Q: How does a small protein grip a patch of exposed aromatic and sulfur-containing side chains, mostly on loops, with arginines alongside? That is the problem posed by this bacterial DUF192 domain-containing protein.

The target is: MIGTPRLYHTTSGACLAERLEIANTAWTRLCGLMFRRALAQGHALWIRPCNGVHTFWMRFAIDVVYLDREMRIVKLIENLRPFRLTMPQRAARSVIELPAHTIVQTGIQLGDQLRAVREGA

The starting 67-residue minibinder is: DEERRRRLRRKILILLAMVLGIYLLMKAIAIEEGNEEALEWVKRKFVEEFPEGLKQIVEAAEEDEEQ

This is the structural model for those sequences.
Amino acid sequence: MIGTPRLYHTTSGACLAERLEIANTAWTRLCGLMFRRALAQGHALWIRPCNGVHTFWMRFAIDVVYLDREMRIVKLIENLRPFRLTMPQRAARSVIELPAHTIVQTGIQLGDQLRAVREGA
Amino acid sequence: DEERRRRLRRKILILLAMVLGIYLLMKAIAIEEGNEEALEWVKRKFVEEFPEGLKQIVEAAEEDEEQ
């Protein structure tokens, strides 16, 4: 059985998310986490391509990580509240949405490298 | 005061316009893809969620004015 990818912080080796959902269609990229009741600890959403996000119709705050083409962190937003829109980030090629407070808890920083790894491949 | 109320109303209207824009864009995507299930889902979901969404829009606008 093929599992969902895991998200790793290459610098520390830490697992940032056990279940990395991917949004890569026009529908899933726009929909994101809309109307969901929560984003569980250990879950994340990777939106690609993407250089800006909205939180309209979200029910909870999230942490947002903007990534360049090599998955290096180019911007971090902590605790983005519902019903907000962010400015586009020219350097970003994708975005990962994480449960609120993940950035503080894990200590990830600008310039750090992330990797998405599918176990059992 | 009166000026604060005007700014608050403007922010609420902008947020409502964004909600409408997202609704229309999701409908357009569903129509272009021929996905009638998605189209009916978005229509139902926006009606179901609107009362709570309106409260959240007002709260978001009020938070911005307090910052």
């Amino acid at each position: 059985m093929i599992g969902t990818p895991r998200l790793y912080h290459t610098t520390s080796g830490a697992c940032l998310a056990e279940r990395l959902e991917i949004a890569n269609t026009a529908w899933t990229r726009l929909c994101g986490l809309m109307f969901r009741r929560a984003l569980a600890q250990g879950h994340a959403l990777w939106i690609r391509p993407c250089n800006g996000v909205h939180t309209f119709w979200m029910r909870f705050a999230i942490d947002v990580v903007y990534l360049d083409r090599e998955m290096r962190i180019v911007k971090l937003i902590e605790n983005l509240r519902p019903f907000r829109l962010t400015m586009p980030q020219r350097a970003a090629r994708s975005v990962i949405e994480l449960p609120a407070h993940t950035i503080v808890q894990t200590g990830i920083q600008l310039g750090d490298q992330l990797r998405a790894v599918r176990e059992g491949a | 005061d009166e000026e604060r109320r005007r700014r608050l109303r403007r922010k609420i209207l902008i947020l409502l316009a964004m909600v409408l824009g997202i609704y229309l864009l999701m409908k357009a995507i569903a129509i272009e893809e021929g996905n009638e299930e998605a189209l009916e889902w978005v229509k139902r979901k926006f009606v179901e969620e609107f009362p709570e969404g309106l409260k959240q829009i007002v709260e978001a606008a009020e938070e911005d004015e307090e910052q």

A: It begins with two helices. The first covers target W27, L30, M34 and F56, while the second meets W27, F35, W57 and F83 and pairs acidic side chains with R59 and R84. All structures and outcomes here are computed, not measured.

Q: Does the binder mutation E52I leave less affinity than the start has?

A: No, it is predicted to retain about the same. Neither side chain makes lasting contact with the target, and the start remains the current lead.

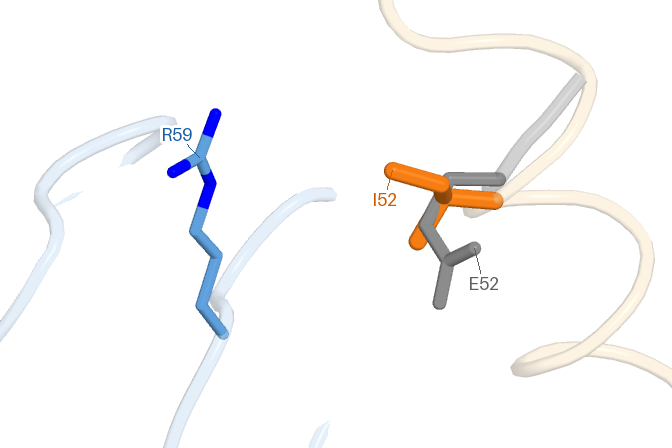
E52I with target R59, showing the old side chain in gray, the new in orange and the target in blue. The close-ups each come from a single predicted structure, whose polar contacts are dashed; only those that persist from model to model count as bonds in the text.

Q: How does binding shift, if at all, with K45M?

A: It is predicted to shift downward. Binder K45 rests against target F35, but methionine cannot be placed reliably, so the cause is unclear.

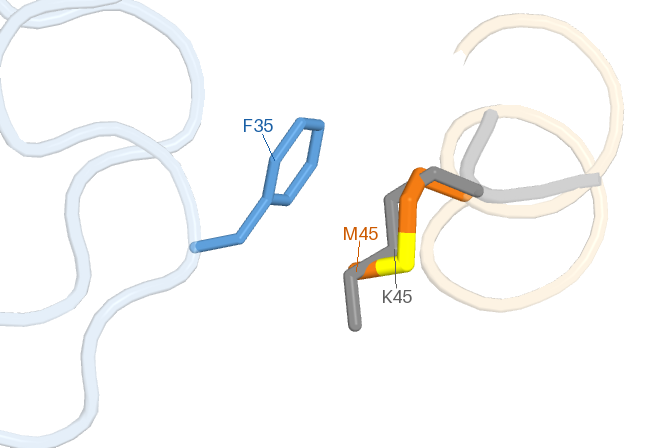
K45M with target F35.

Q: Is V19S neutral for binding?

A: No, it is predicted to be highly beneficial, and this candidate becomes the current lead. Valine touches target F56, W57 and F83. Serine keeps only W57 and adds a backbone hydrogen bond to it. Binder I22, A30 and W41 gain contact with target L30, W27 and C31 respectively, though binder F46 leaves M34 and F35. A smaller, unbranched residue may let the helix settle better among the rings.

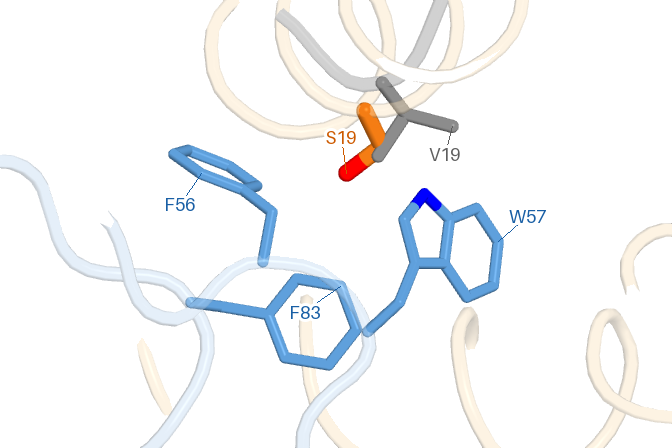
V19S with target F56, W57 and F83.

Q: I only have budget for improvements. Does S19W with I22F, W41M and A60S qualify?

A: It doesn't; predicted binding drops sharply. In the current lead, S19, I22 and W41 sit against target residues including W57, M34 and W27, while A60 is peripheral. None of the replacements has a dependable position. Crowding by the new rings is plausible, but no single mutation can be blamed.

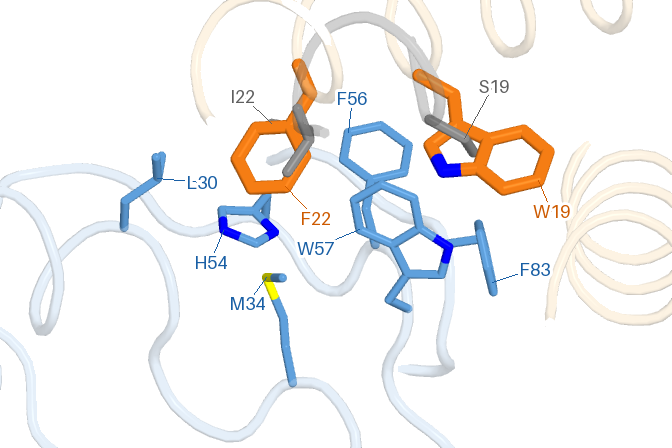
I22F and S19W with target L30, M34, H54, F56, W57 and F83.

Q: What's the verdict on S19E?

A: Unfavorable: much weaker predicted binding. Glutamate still touches target W57, but the backbone hydrogen bond disappears. Contacts with target W27 and C31 thin out, and binder K45 ends up near the similarly charged target R59. A long, charged side chain probably fits poorly in this aromatic spot.

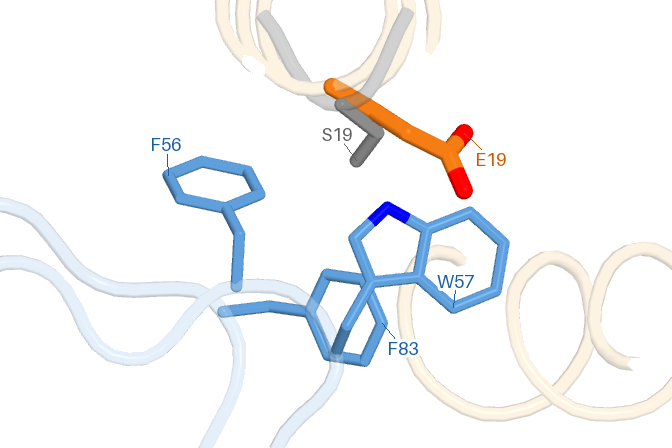
S19E with target F56, W57 and F83.

Q: Does L25Y retain less affinity than the current lead?

A: Yes, far less in the prediction. Tyrosine meets target L30 as leucine does, but binder A30 loses target W27. The bulkier ring may hold this end of the helix away.

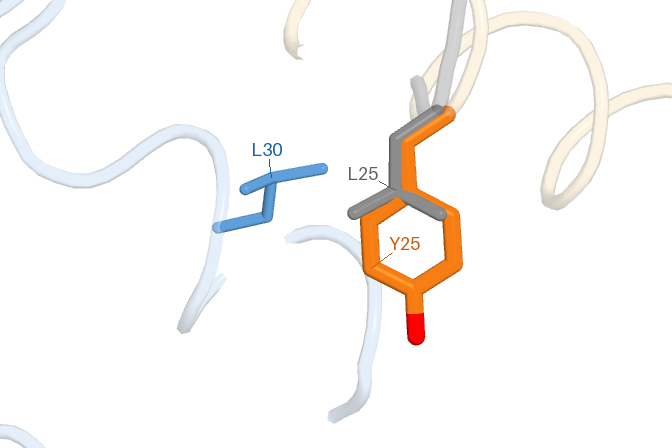
L25Y with target L30.

Q: Can you tell me whether binding shifts with I57Y?

A: It is computed to shift steeply downward. Binder I57 lies against target F83. Tyrosine may be too large there, though its placement is uncertain.

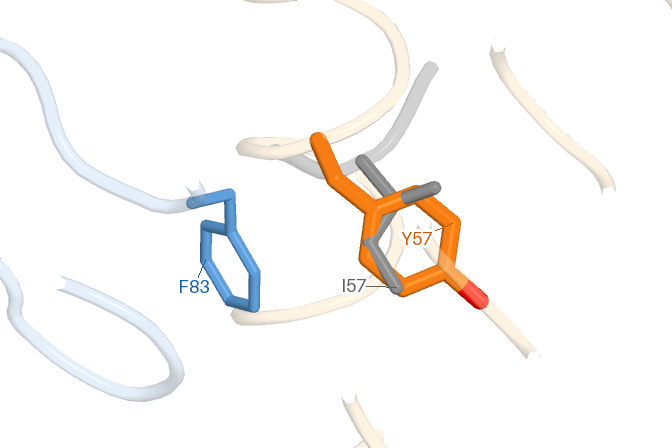
I57Y with target F83.

Q: Is A30G with E33F a neutral change?

A: No, the pair is predicted to be very detrimental. Binder A30 contacts target W27, and E33 grazes target A26 and W27. Neither replacement is placed with confidence. Glycine could loosen the helix, or phenylalanine could crowd W27, but their effects are not separated.

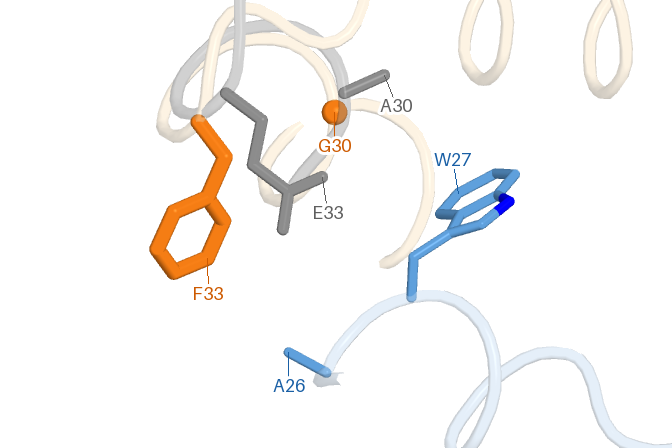
E33F and A30G with target A26 and W27.

Q: Does K45L earn a place in my budget?

A: It doesn't; modelled binding goes far down. Leucine preserves the contact with target F35, yet binder M26 and W41 lose target C31, and binder A30 loses W27. Since methionine also fares worse, lysine's charged end may matter, although the contacts don't show how.

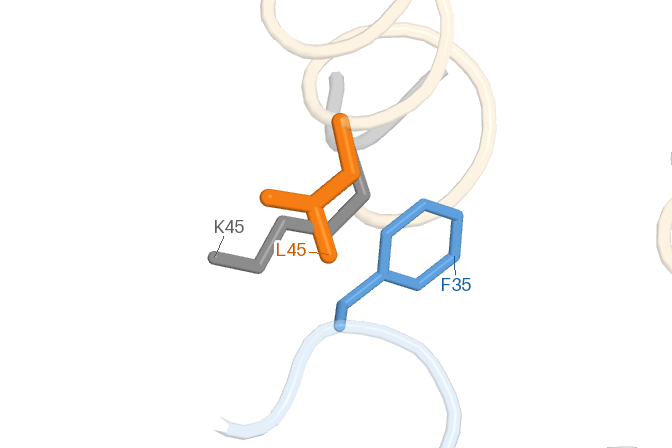
K45L with target F35.

Q: What's the verdict on M26I with E49N?

A: Favorable: stronger predicted binding, making this the current lead. Binder I26 keeps target W27, L30 and C31, drops M34 and adds a backbone hydrogen bond to W27. Binder N49 keeps target F35 but gives up W57 and the salt bridge to R59. Amid other packing changes, binder Q56 gains a hydrogen bond to the backbone of target M58. The new hydrogen bonds may outweigh the losses, but the credit belongs to the pair.

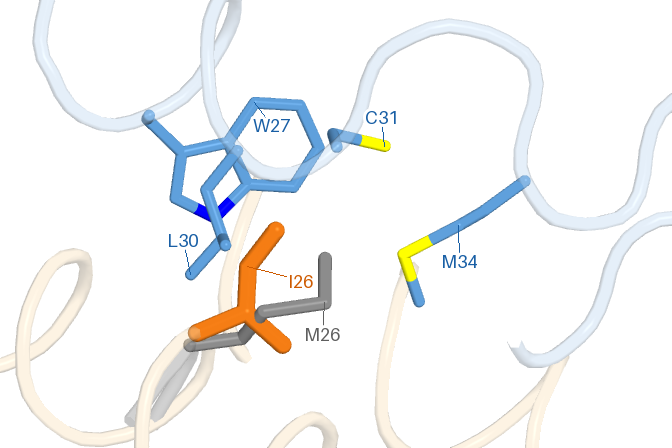
M26I with target W27, L30, C31 and M34.

Q: Does a candidate with L15Y, I22L, L25D and F46A hold less affinity?

A: Yes, it is expected to hold much less. Binder Y15 stays on target F56, and L22 trades F56 for L30. Binder D25 only brushes target L30, while A46 loses the contact with W57. Reduced hydrophobic coverage is a likely cause, though each mutation's share is unknown.

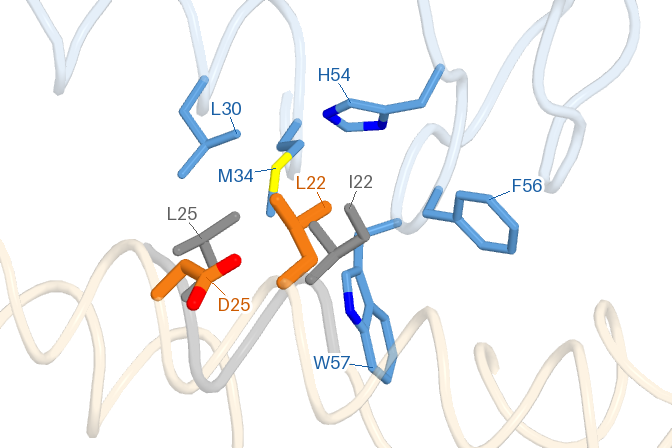
I22L and L25D with target L30, M34, H54, F56 and W57.

Q: Which way does binding move, if either, with D64E?

A: It hardly moves in the prediction, so the current lead keeps aspartate. This position's salt bridge with target R84 fades to a glancing contact, and binder Q56 loses its hydrogen bond to target M58. Apparently neither is essential here.

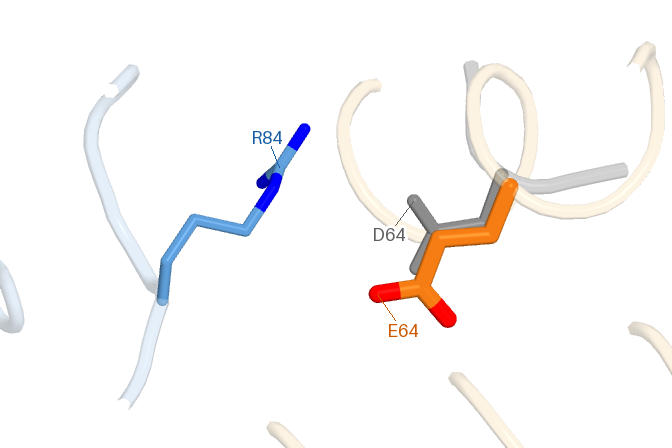
D64E with target R84.

Q: Are I26Y, W41F, F46L and I57V neutral together?

A: No, they are computed to be strongly detrimental. In the current lead, I26 and W41 cover target W27 and C31, F46 meets W57, and I57 meets F83. Reshaping them all may spoil the fit, but the resulting arrangement is too uncertain to interpret.

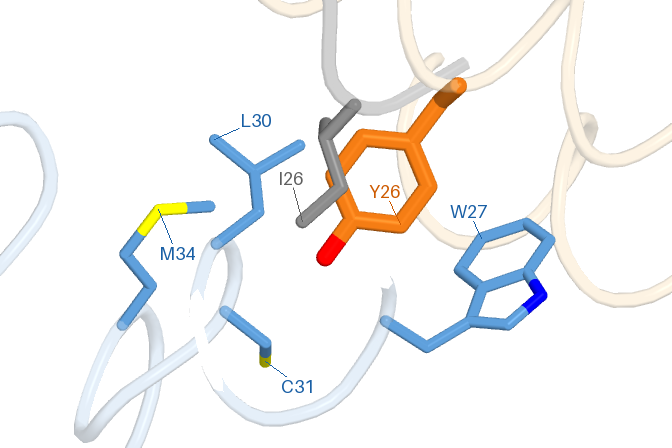
I26Y with target W27, L30, C31 and M34.

Q: If I pay only for better binding, does A38K qualify?

A: It doesn't; predicted binding is about flat, so alanine stays. Both residues touch target W27. Binder A30 regains that ring, while I26 loses its hydrogen bond to it, and binder S19 and L25 lose target F83 and L30. These changes may roughly cancel.

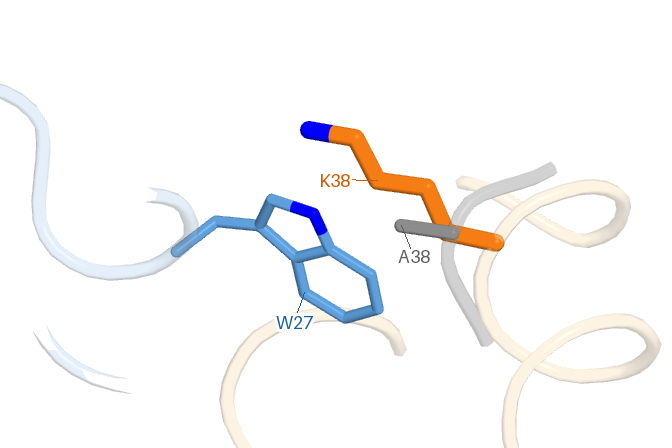
A38K with target W27.

Q: What's the binding verdict on F46M with I57K?

A: Unfavorable: far weaker modelled binding. Binder F46 and I57 offer nonpolar surfaces to target W57 and F83. Removing a ring and introducing a charge could disrupt that packing, but neither new side chain has a trustworthy position.

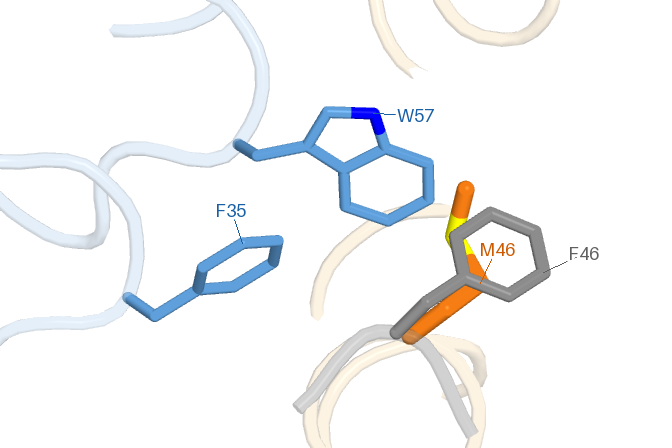
F46M with target F35 and W57.

Q: Does Q56M retain less affinity than the current lead?

A: No, predicted affinity is about the same, and glutamine stays. Methionine gives up the hydrogen bond to target M58, keeps F83 and adds packing against R59 and P82, which may compensate.

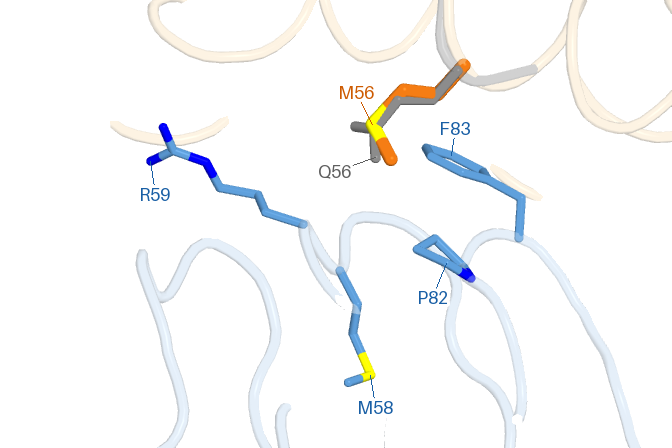
Q56M with target M58, R59, P82 and F83.

Q: How does binding shift, if at all, with L15K, M18I, Y23I and D64E?

A: It is predicted to shift upward, and this candidate becomes the current lead. Binder K15 keeps target F56 and adds a hydrogen bond to the backbone of F83, despite lying near positive R84. Binder I18 keeps target F56 but loses L85. Binder I23 rests on target F35 and W57, where tyrosine only grazes W57.

Binder E64 packs against target R84 and preserves the salt bridge, while N49 gains contact with W57 and a hydrogen bond to R59. D64E alone is neutral, so the gain probably needs some of the other mutations.

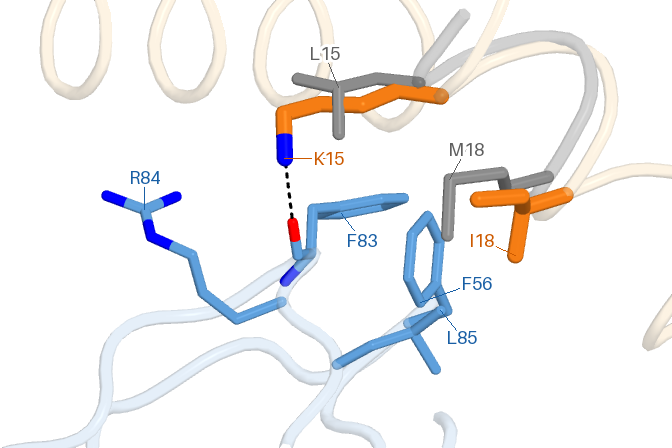
L15K and M18I with target F56, F83, R84 and L85.

Q: Is K15I with E64K neutral?

A: No, it is predicted to be detrimental. Binder I15 touches target F83 but loses F56 and lysine's hydrogen bond. Binder K64 has no lasting target contact, so its position no longer pairs with R84. Either loss could contribute.

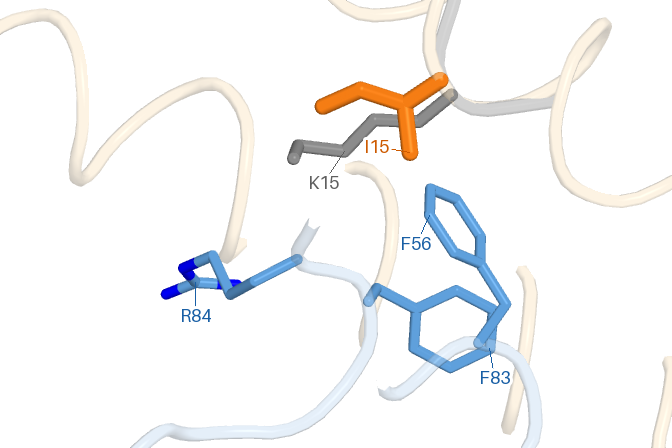
K15I with target F56, F83 and R84.

Q: Would S19A with A30V, K45A and F50Y qualify for my budget?

A: It wouldn't; computed binding falls a long way. Binder S19 and K45 contact target W57 and F35, while binder A30 and F50 only skim W27 and W57. The replacements cannot be located reliably. Losing K45 is a suspect, given the earlier candidates, but it isn't isolated here.

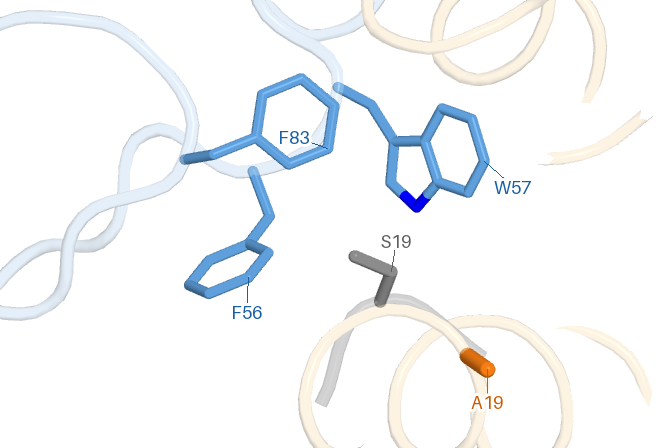
S19A, laid onto the earlier design's pose, with target F56, W57 and F83.

Q: Which design is best overall?

A: The one carrying L15K, M18I, V19S, Y23I, M26I, E49N and D64E. It is predicted to bind far better than the start, with a confidently modelled interface.

Its sequence is: DEERRRRLRRKILIKLAISLGIILLIKAIAIEEGNEEALEWVKRKFVENFPEGLKQIVEAAEEEEEQ

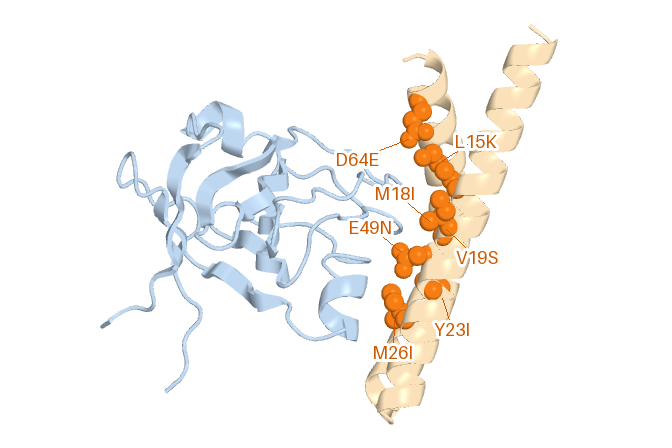
The final complex, with the target pale blue, the binder pale orange and side chains that differ from the start as orange spheres.

Q: So what does this target want from a binder?

A: The predictions favor closely fitting nonpolar side chains supported by hydrogen bonds. On the binder's first helix, I18 and I22 cover target F56, I23 meets F35 and W57, and L25, I26 and I29 cover the region around W27 and L30. The clearest single gain comes from a small serine at binder position 19, beside target W57.

On the second helix, they favor keeping W41, K45, F46 and I57 against target W27, F35, W57 and F83 respectively. Polar contacts complete the interface: binder K15 and Q56 reach the target backbone, N49 meets target R59, and acidic E63 and E64 pair with target R84, with E63 also reaching R81. Binder positions 38, 52, 56 and 64 tolerate the single mutations tried.

The predictions argue against glutamate at binder position 19, tyrosine at 25 or 57, and methionine or leucine at 45. Replacing I22, W41 or F46 also looks risky, though that evidence comes only from combined mutations.